A phenylalanine in a loop of MraZ, a transcriptional regulator from Oceanithermus, lies against a methionine, an arginine and two tryptophans of the starting binder. Around it the target offers aromatic and aliphatic side chains bordered by charged ones, and the 82-residue minibinder meets them with its second and third helices.

Target sequence: MSKRIPSGEHPVSLDGKGRVVIPVPFREYLQDGLVLTRGFEGGIDVITLADWAKLEERLEGLPLTDPATRNFVRFYYAPAQKTKLDGQGRVLIPPTLRRFAGLTDRAVVTGVMDRIEIWDEGRFFEHLEKTRETPFVPESLRDIVI

Starting binder: SEEEEDAGLTPEERAIREEIRWLKVFARMAVRWINWLLEQIAEAAEEGNEEKRRELFQIALDVARWLKNLLRRIRELEALLQ

Co-folded model of the target and the binder:
């Protein structure tokens, strides 16, 4: 059982090698390793190895003959990179994920209840302004999603 | 203490609740994904890239069917816990 991820939006810099310093509040959650992958809103999802292992186990139970399962695996599982924080609390963001997220030298690290996200700073604020009012949510799902 | 709160649940009820929890995780991911795909579809249409638009639309349809099936299964399992 994972502890609740702290809230917070933390501007950070991406260095010349593609590393981001993870804010101190999030380091305990990530100290045993982490996974980076594509986020569904165009950022980067950051997931603990423990939570990733649970996701992998659940994915093995899904029918791979289902096109949606194959699409999910291709989008979310296939680009995933297992890694760890270095001695200075930094994580290297792979070039493919940097291109996906459009990362520049300015990023935001944020905790969103069940995951940590890394965003390009400009895209983060653009995302907040553009999508806050009208997400697609099926009526039957509203009780589940919120 | 956690085991004390679970003491009133049968193993079957616990397994059903865990299954529902994971189905909801996937359902929330599907909703996020559909919303993003709709944005990508609109961008492709503005660029005049019809091949990309159709490919994205087919993926969105697959994810929408997946979401429908997840929601149906959640309702079925919740009915077992009544």
């Amino acid at each position: 059982m994972s502890k609740r991820i702290p809230s917070g939006e933390h501007p950070v810099s991406l260095d010349g090698k593609g590393r981001v310093v993870i804010p101190v509040p999030f380091r305990e959650y990530l100290q045993d390793g982490l996974v980076l992958t594509r986020g569904f809103e165009g950022g980067i999802d950051v997931i603990t190895l423990a939570d990733w292992a649970k996701l992998e186990e659940r994915l093995e139970g899904l029918p791979l003959t289902d096109p949606a399962t194959r699409n999910f695996v291709r989008f979310y599982y296939a680009p995933a990179q297992k890694t760890k924080l270095d001695g200075q609390g930094r994580v290297l963001i792979p070039p493919t994920l940097r291109r996906f997220a459009g990362l520049t030298d300015r990023a935001v690290v944020t905790g969103v209840m069940d995951r940590i996200e890394i965003w390009d700073e400009g895209r983060f604020f653009e995302h907040l302004e553009k999508t806050r009012e009208t997400p697609f949510v099926p009526e039957s799902l509203r009780d589940i999603v919120i | 203490s956690e085991e004390e709160e679970d003491a009133g649940l049968t193993p079957e009820e616990r397994a059903i609740r865990e299954e529902i929890r994971w189905l909801k995780v996937f359902a929330r991911m599907a909703v996020r994904w559909i919303n993003w795909l709709l944005e990508q579809i609109a961008e492709a249409a503005e660029e005049g890239n019809e091949e990309k638009r159709r490919e994205l639309f087919q993926i969105a349809l697959d994810v929408a069917r997946w979401l429908k099936n997840l929601l149906r299964r959640i309702r079925e399992l919740e009915a077992l816990l009544q």

All structures and binding outcomes here come from computation, not experiment. Each step edits the template, meaning the best design so far.

## Step 1: N35V

Set against the template, the N35V variant is predicted to bind about equally well. Binder Asn35, on helix 2, lies against target Pro135 and Phe136 and hydrogen-bonds to the Phe136 backbone. Valine cannot make that bond and only grazes Phe136. Binder Lys24 and Ile34 also lose target Ile144 and Phe136, respectively, so these contacts appear dispensable here. The template stays.

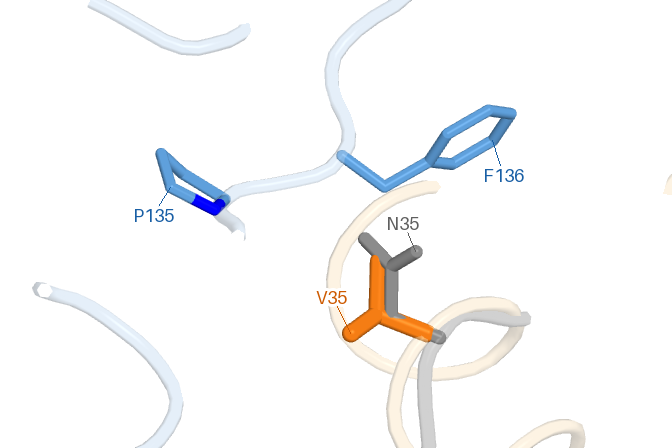
N35V beside target Pro135 and Phe136, with the old side chain gray, the new one orange and target residues blue. In every panel, a dashed line is a polar contact in that particular model; a bond that most other predictions lack is treated as absent in the text.

## Step 2: W22R/F26Y

The binder with W22R/F26Y is expected to bind far less avidly than the template. On helix 2, Trp22 covers target Lys54, Leu55 and Arg58, while Phe26 nestles among Leu55, Arg58, Leu59, Leu62 and Phe72. The variant cannot be placed reliably on the target. A positive charge beside basic residues or a hydroxyl among leucines could each be responsible, and both edits are dropped.

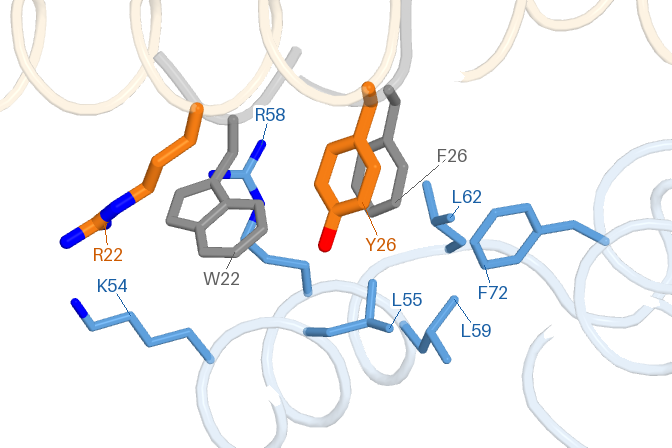
W22R/F26Y with target Lys54, Leu55, Arg58, Leu59, Leu62 and Phe72.

## Step 3: V63M

For predicted binding, V63M is beneficial. Binder Val63, on helix 3, has no stable partner, whereas methionine reaches target Ala68. The longer, flexible side chain probably closes a small nonpolar gap. Although binder Lys24 loses target Ile144, V63M enters the template.

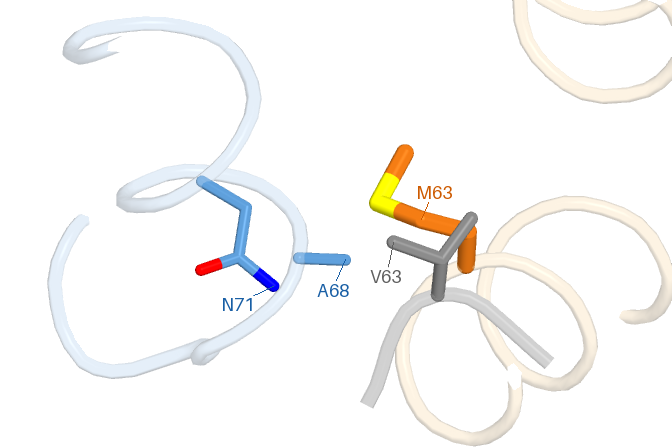
V63M near target Ala68 and Asn71.

## Step 4: W22A

Entry note: the W22A variant is modelled as binding less tightly than the template. Alanine keeps contact with target Arg58 but gives up Lys54 and Leu55, suggesting that the broad indole is useful cover for this target helix. Binder Arg32 also loses target Phe40, Arg115 and its salt bridge to Asp45. Trp22 stays.

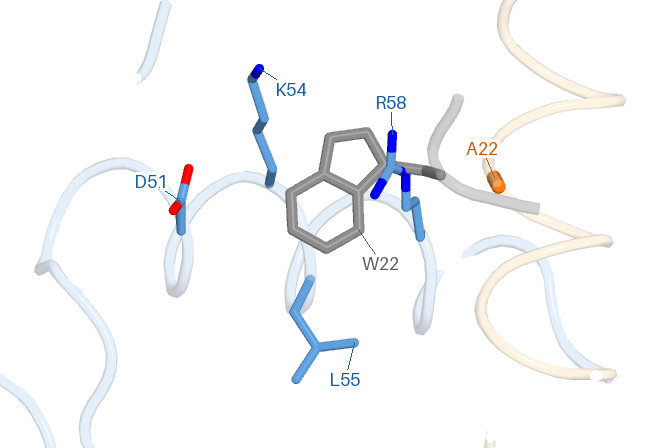
W22A with target Asp51, Lys54, Leu55 and Arg58.

## Step 5: R32Y/M63Y

Compared with the template, R32Y/M63Y has far worse computed binding. Binder Arg32, on helix 2, forms salt bridges with target Glu41, Asp45 and Glu117, and Met63 touches target Ala68. No trustworthy arrangement emerges for the variant. Tyrosine cannot supply the charge at 32 and may be too bulky at 63, but the effects cannot be separated. Neither edit is kept.

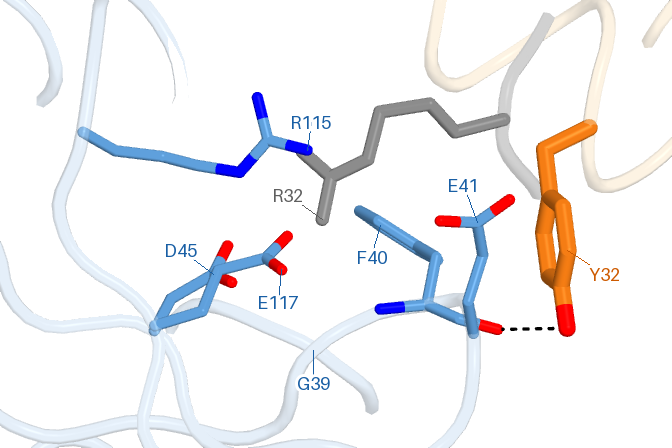
R32Y among target Phe40, Glu41, Asp45, Arg115 and Glu117.

## Step 6: F26L

With F26L, the binder is expected to hold the target less avidly than the template does. The Phe26 ring contacts target Leu55, Arg58, Leu59 and Phe72, while leucine merely brushes Phe72. Among other shifts, binder Arg32 loses its salt bridge to target Asp45. Hydrophobicity without the ring's reach seems insufficient, and Phe26 remains.

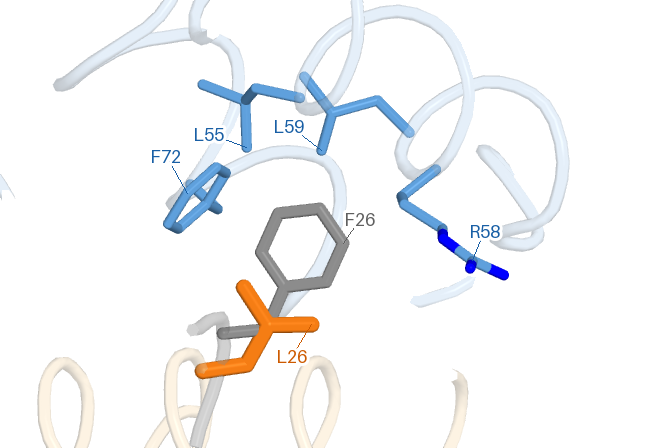
F26L facing target Leu55, Arg58, Leu59 and Phe72.

## Step 7: M29L

For modelled binding, M29L is very harmful. Binder Met29, on helix 2, fits among target Phe40, Phe72 and Tyr76. Leucine retains both phenylalanines but misses Tyr76, and binder Trp36 loses target Gly42. This aromatic cluster probably suits a slender, flexible thioether better than a shorter, branched side chain. The edit is discarded.

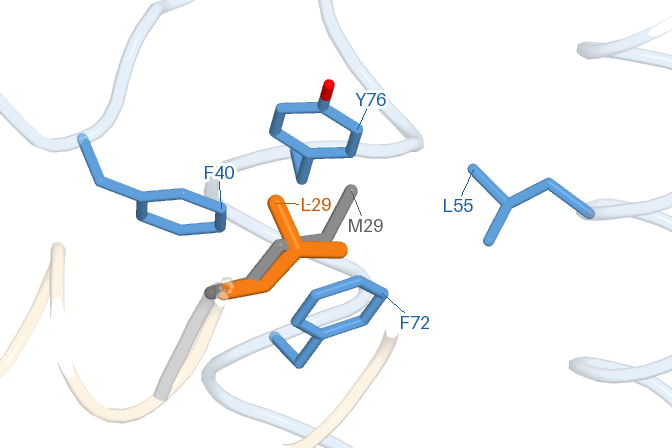
M29L with target Phe40, Leu55, Phe72 and Tyr76.

## Step 8: W33F

Entry note: the W33F variant is predicted to bind more tightly than the template. Binder Trp33, on helix 2, touches target Phe40, Asn71, Phe72 and Phe75, and phenylalanine keeps all but Phe72. Binder Arg32 loses its packing against target Arg115, as does Trp36 against Gly42. The smaller ring may fit more comfortably, though lost contacts alone do not explain the gain. W33F joins V63M in the template.

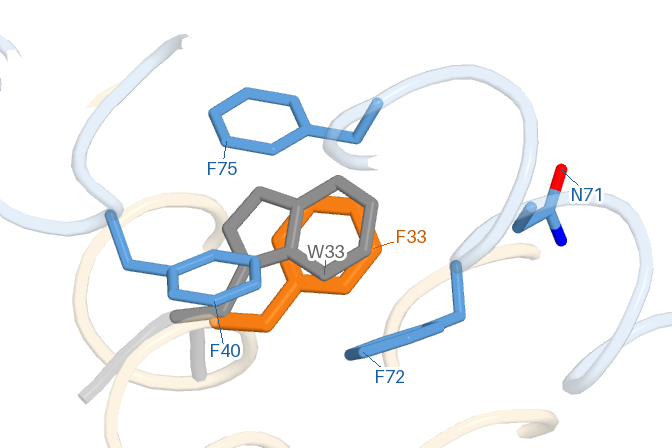
W33F amid target Phe40, Asn71, Phe72 and Phe75.

## Step 9: L71Y

Weighed against the template, the L71Y variant has worse predicted binding. Binder Leu71, on helix 3, has no persistent target contact in this template, and tyrosine only skims target Val145. The larger, more polar ring finds little to hold, but the contacts leave the penalty unexplained. Leu71 is retained.

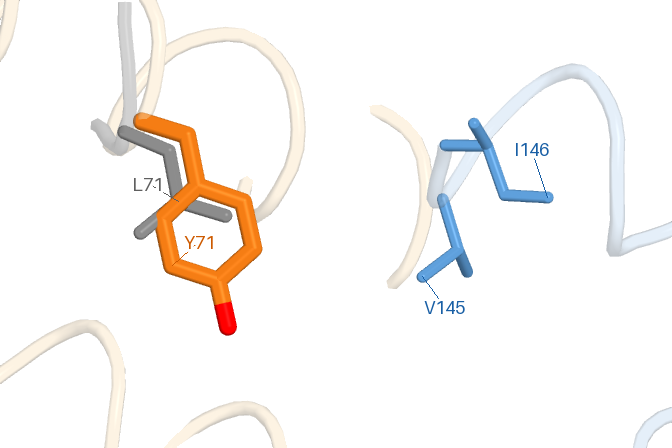
L71Y near target Val145 and Ile146.

## Step 10: F33W/W66F

The binder carrying F33W/W66F is expected to bind less avidly than the template. Tryptophan at 33 regains target Phe72. On helix 3, replacing Trp66 with phenylalanine keeps target Ala68 but trades Phe72 for Leu62, and binder Ile59 loses target Asn71. Reversing step 8 plausibly contributes, so the cost of W66F itself is unknown. The template is unchanged.

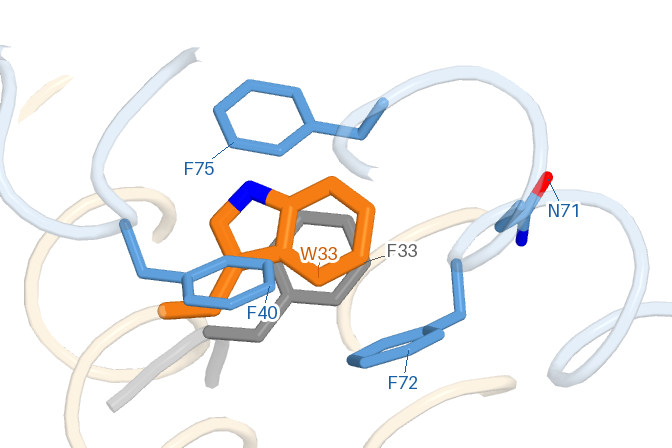
F33W amid target Phe40, Asn71, Phe72 and Phe75.

## Step 11: W36D/A64F

For computed binding, W36D/A64F is harmful. Binder Trp36, on helix 2, spans target Phe40, Phe75 and Phe100, of which aspartate keeps only Phe40. On helix 3, the new Phe64 reaches target Phe136, where alanine had no lasting contact. Replacing a large ring with a charge beside aromatic residues may outweigh that addition, although neither edit is tested alone. Both are set aside.

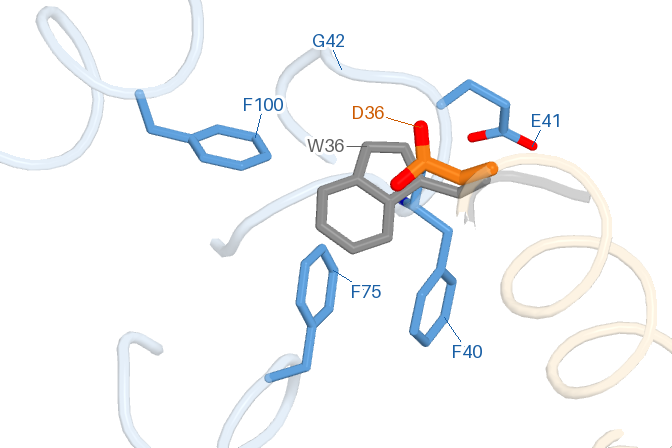
W36D with target Phe40, Glu41, Gly42, Phe75 and Phe100.

## Step 12: L61I/W66Y

Entry note: the L61I/W66Y variant is predicted to bind much less tightly than the template. Binder position 61, on helix 3, has no regular target partner before or after. Tyr66 abandons tryptophan's contacts with target Ala68 and Phe72 for Leu62, and binder Phe26 loses Leu62 and Phe72. A new salt bridge from binder Arg28 to target Asp114 does not compensate. Disturbed packing around Phe72 is a plausible cause, but isoleucine could also unsettle the helix. Neither edit carries forward.

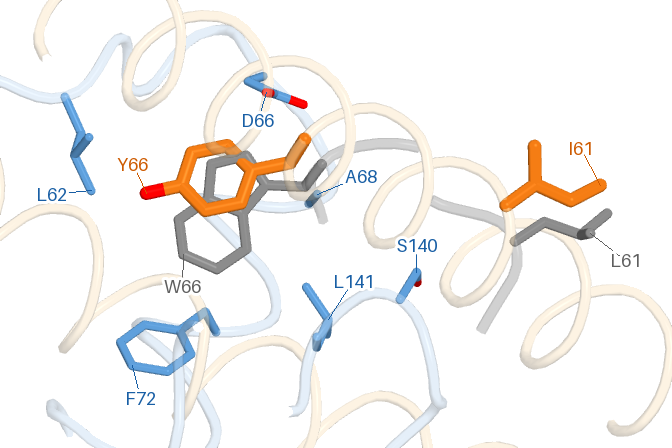
L61I/W66Y with target Leu62, Asp66, Ala68, Phe72, Ser140 and Leu141.

## Step 13: V31I

Next to the template, the V31I variant has roughly equivalent computed binding. Binder Val31, on helix 2, makes no consistent target contact, while the slightly longer isoleucine reaches target Leu141. That nonpolar contact seems too small to matter alone, and the template keeps valine.

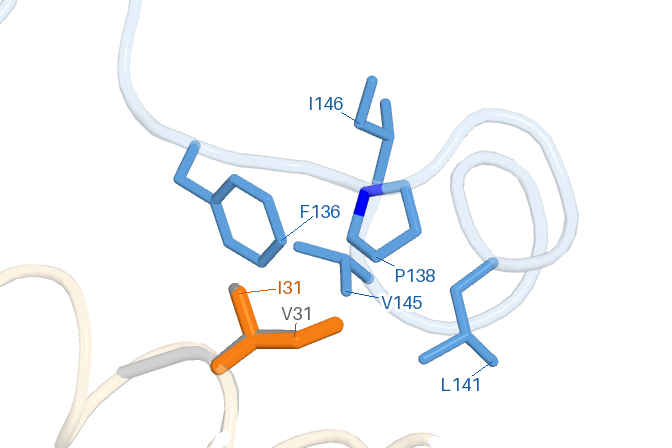
V31I near target Phe136, Pro138, Leu141, Val145 and Ile146.

## Step 14: F26I/W66F

The binder with F26I/W66F is expected to bind far less avidly than the template. Ile26 retains only target Arg58, losing Leu55, Leu59, Leu62 and Phe72. Position 66 again moves to target Leu62, this time leaving both Ala68 and Phe72. Shrinking two side chains that share Phe72 probably leaves this hydrophobic patch underfilled, though their individual costs are unresolved. Both edits are dropped.

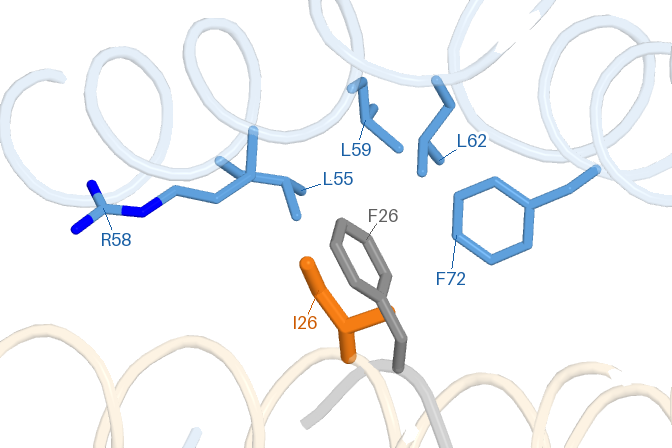
F26I facing target Leu55, Arg58, Leu59, Leu62 and Phe72.

## Step 15: L23H/V31I

For predicted binding, L23H/V31I is beneficial. Binder Ile31 rests against target Pro138 and Leu141, contacts that valine lacks. Position 23, also on helix 2, has no stable target partner as leucine or histidine. Since V31I alone makes little difference, His23 appears to contribute, by itself or together with Ile31, but its contacts do not show how. Both edits enter the template.

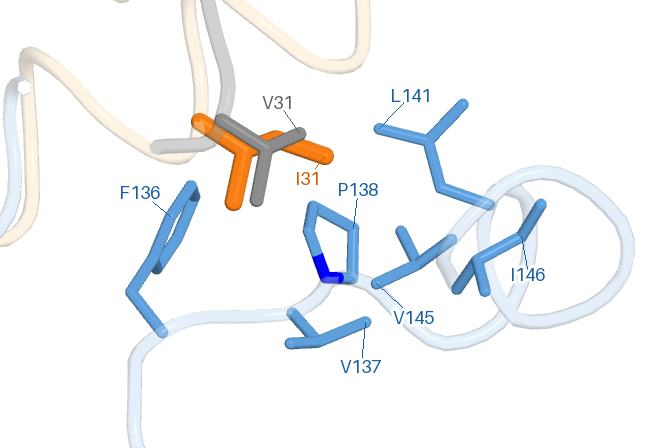
V31I beside target Phe136, Val137, Pro138, Leu141, Val145 and Ile146.

## Step 16: K52R

Entry note: the K52R variant is modelled as binding about as tightly as the template. Neither side chain at binder position 52, on helix 3, engages the target. Keeping a positive charge away from the interface presumably changes little, and Lys52 stays.

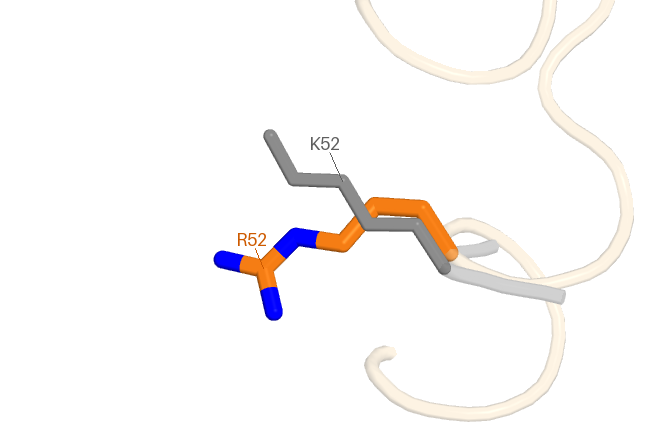
K52R, with no target residue near enough to draw.

## Step 17: R32S

Assessed against the template, the R32S variant has worse predicted binding. Binder Arg32 pairs with target Glu41 and Asp45 despite the nearby positive charge of target Arg115. Serine still touches Phe40 and hydrogen-bonds to Glu41, but forms no salt bridge. Binder Lys24 and Arg28 also lose target Ile144, and Phe26 loses Leu62. A neutral hydrogen bond seems a poor substitute for charge pairing, so Arg32 remains.

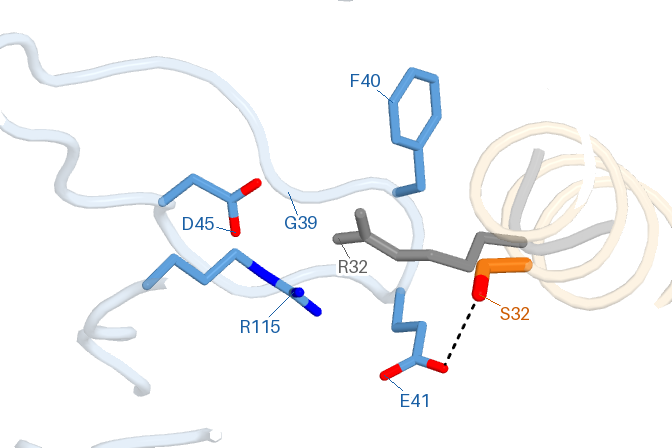
R32S among target Gly39, Phe40, Glu41, Asp45 and Arg115.

## The resulting design

The best design is the template from step 15, carrying L23H/V31I/W33F/V63M. It is predicted to bind far better than the starting binder, and its interface is modelled with confidence.

Final binder: SEEEEDAGLTPEERAIREEIRWHKVFARMAIRFINWLLEQIAEAAEEGNEEKRRELFQIALDMARWLKNLLRRIRELEALLQ

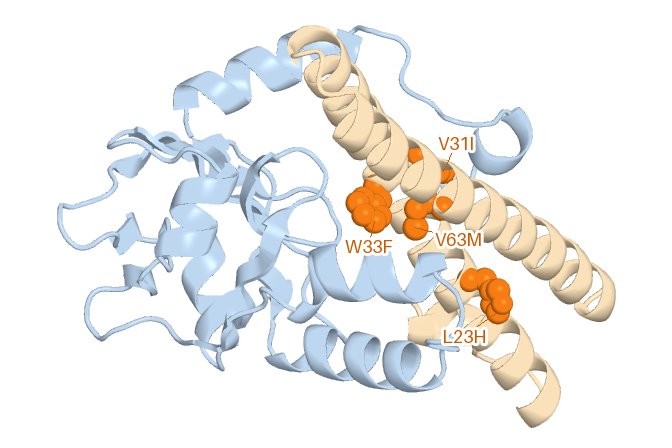
The final complex, with the target pale blue, the binder pale orange and side chains that differ from the start as orange spheres.

## What MraZ wants from a binder

The predictions favor a closely fitted hydrophobic face on helix 2. It needs a broad ring at binder position 22 over target Lys54, Leu55 and Arg58, phenylalanine at 26 among the target's leucines, and flexible methionine at 29 reaching Tyr76. Bigger is not always better, since phenylalanine outperforms tryptophan at 33, beside target Phe40 and Phe75. Next to this face, a long, positive side chain at 32 suits target Glu41 and Asp45.

On helix 3, the predictions prefer methionine to valine at 63, against target Ala68. They also support keeping binder Trp66 against target Ala68 and Phe72, and Trp36 of helix 2 against Phe40 and Phe75, although that evidence comes only from paired edits. Binder Ile31, facing target Pro138 and Leu141, shows a gain only in company with His23.

The changes to avoid are shrinking binder residue 22 or 26, putting branched leucine at 29, removing the charge at 32 and placing tyrosine at 71. Valine at 35 and arginine at 52 are tolerated but bring no predicted gain.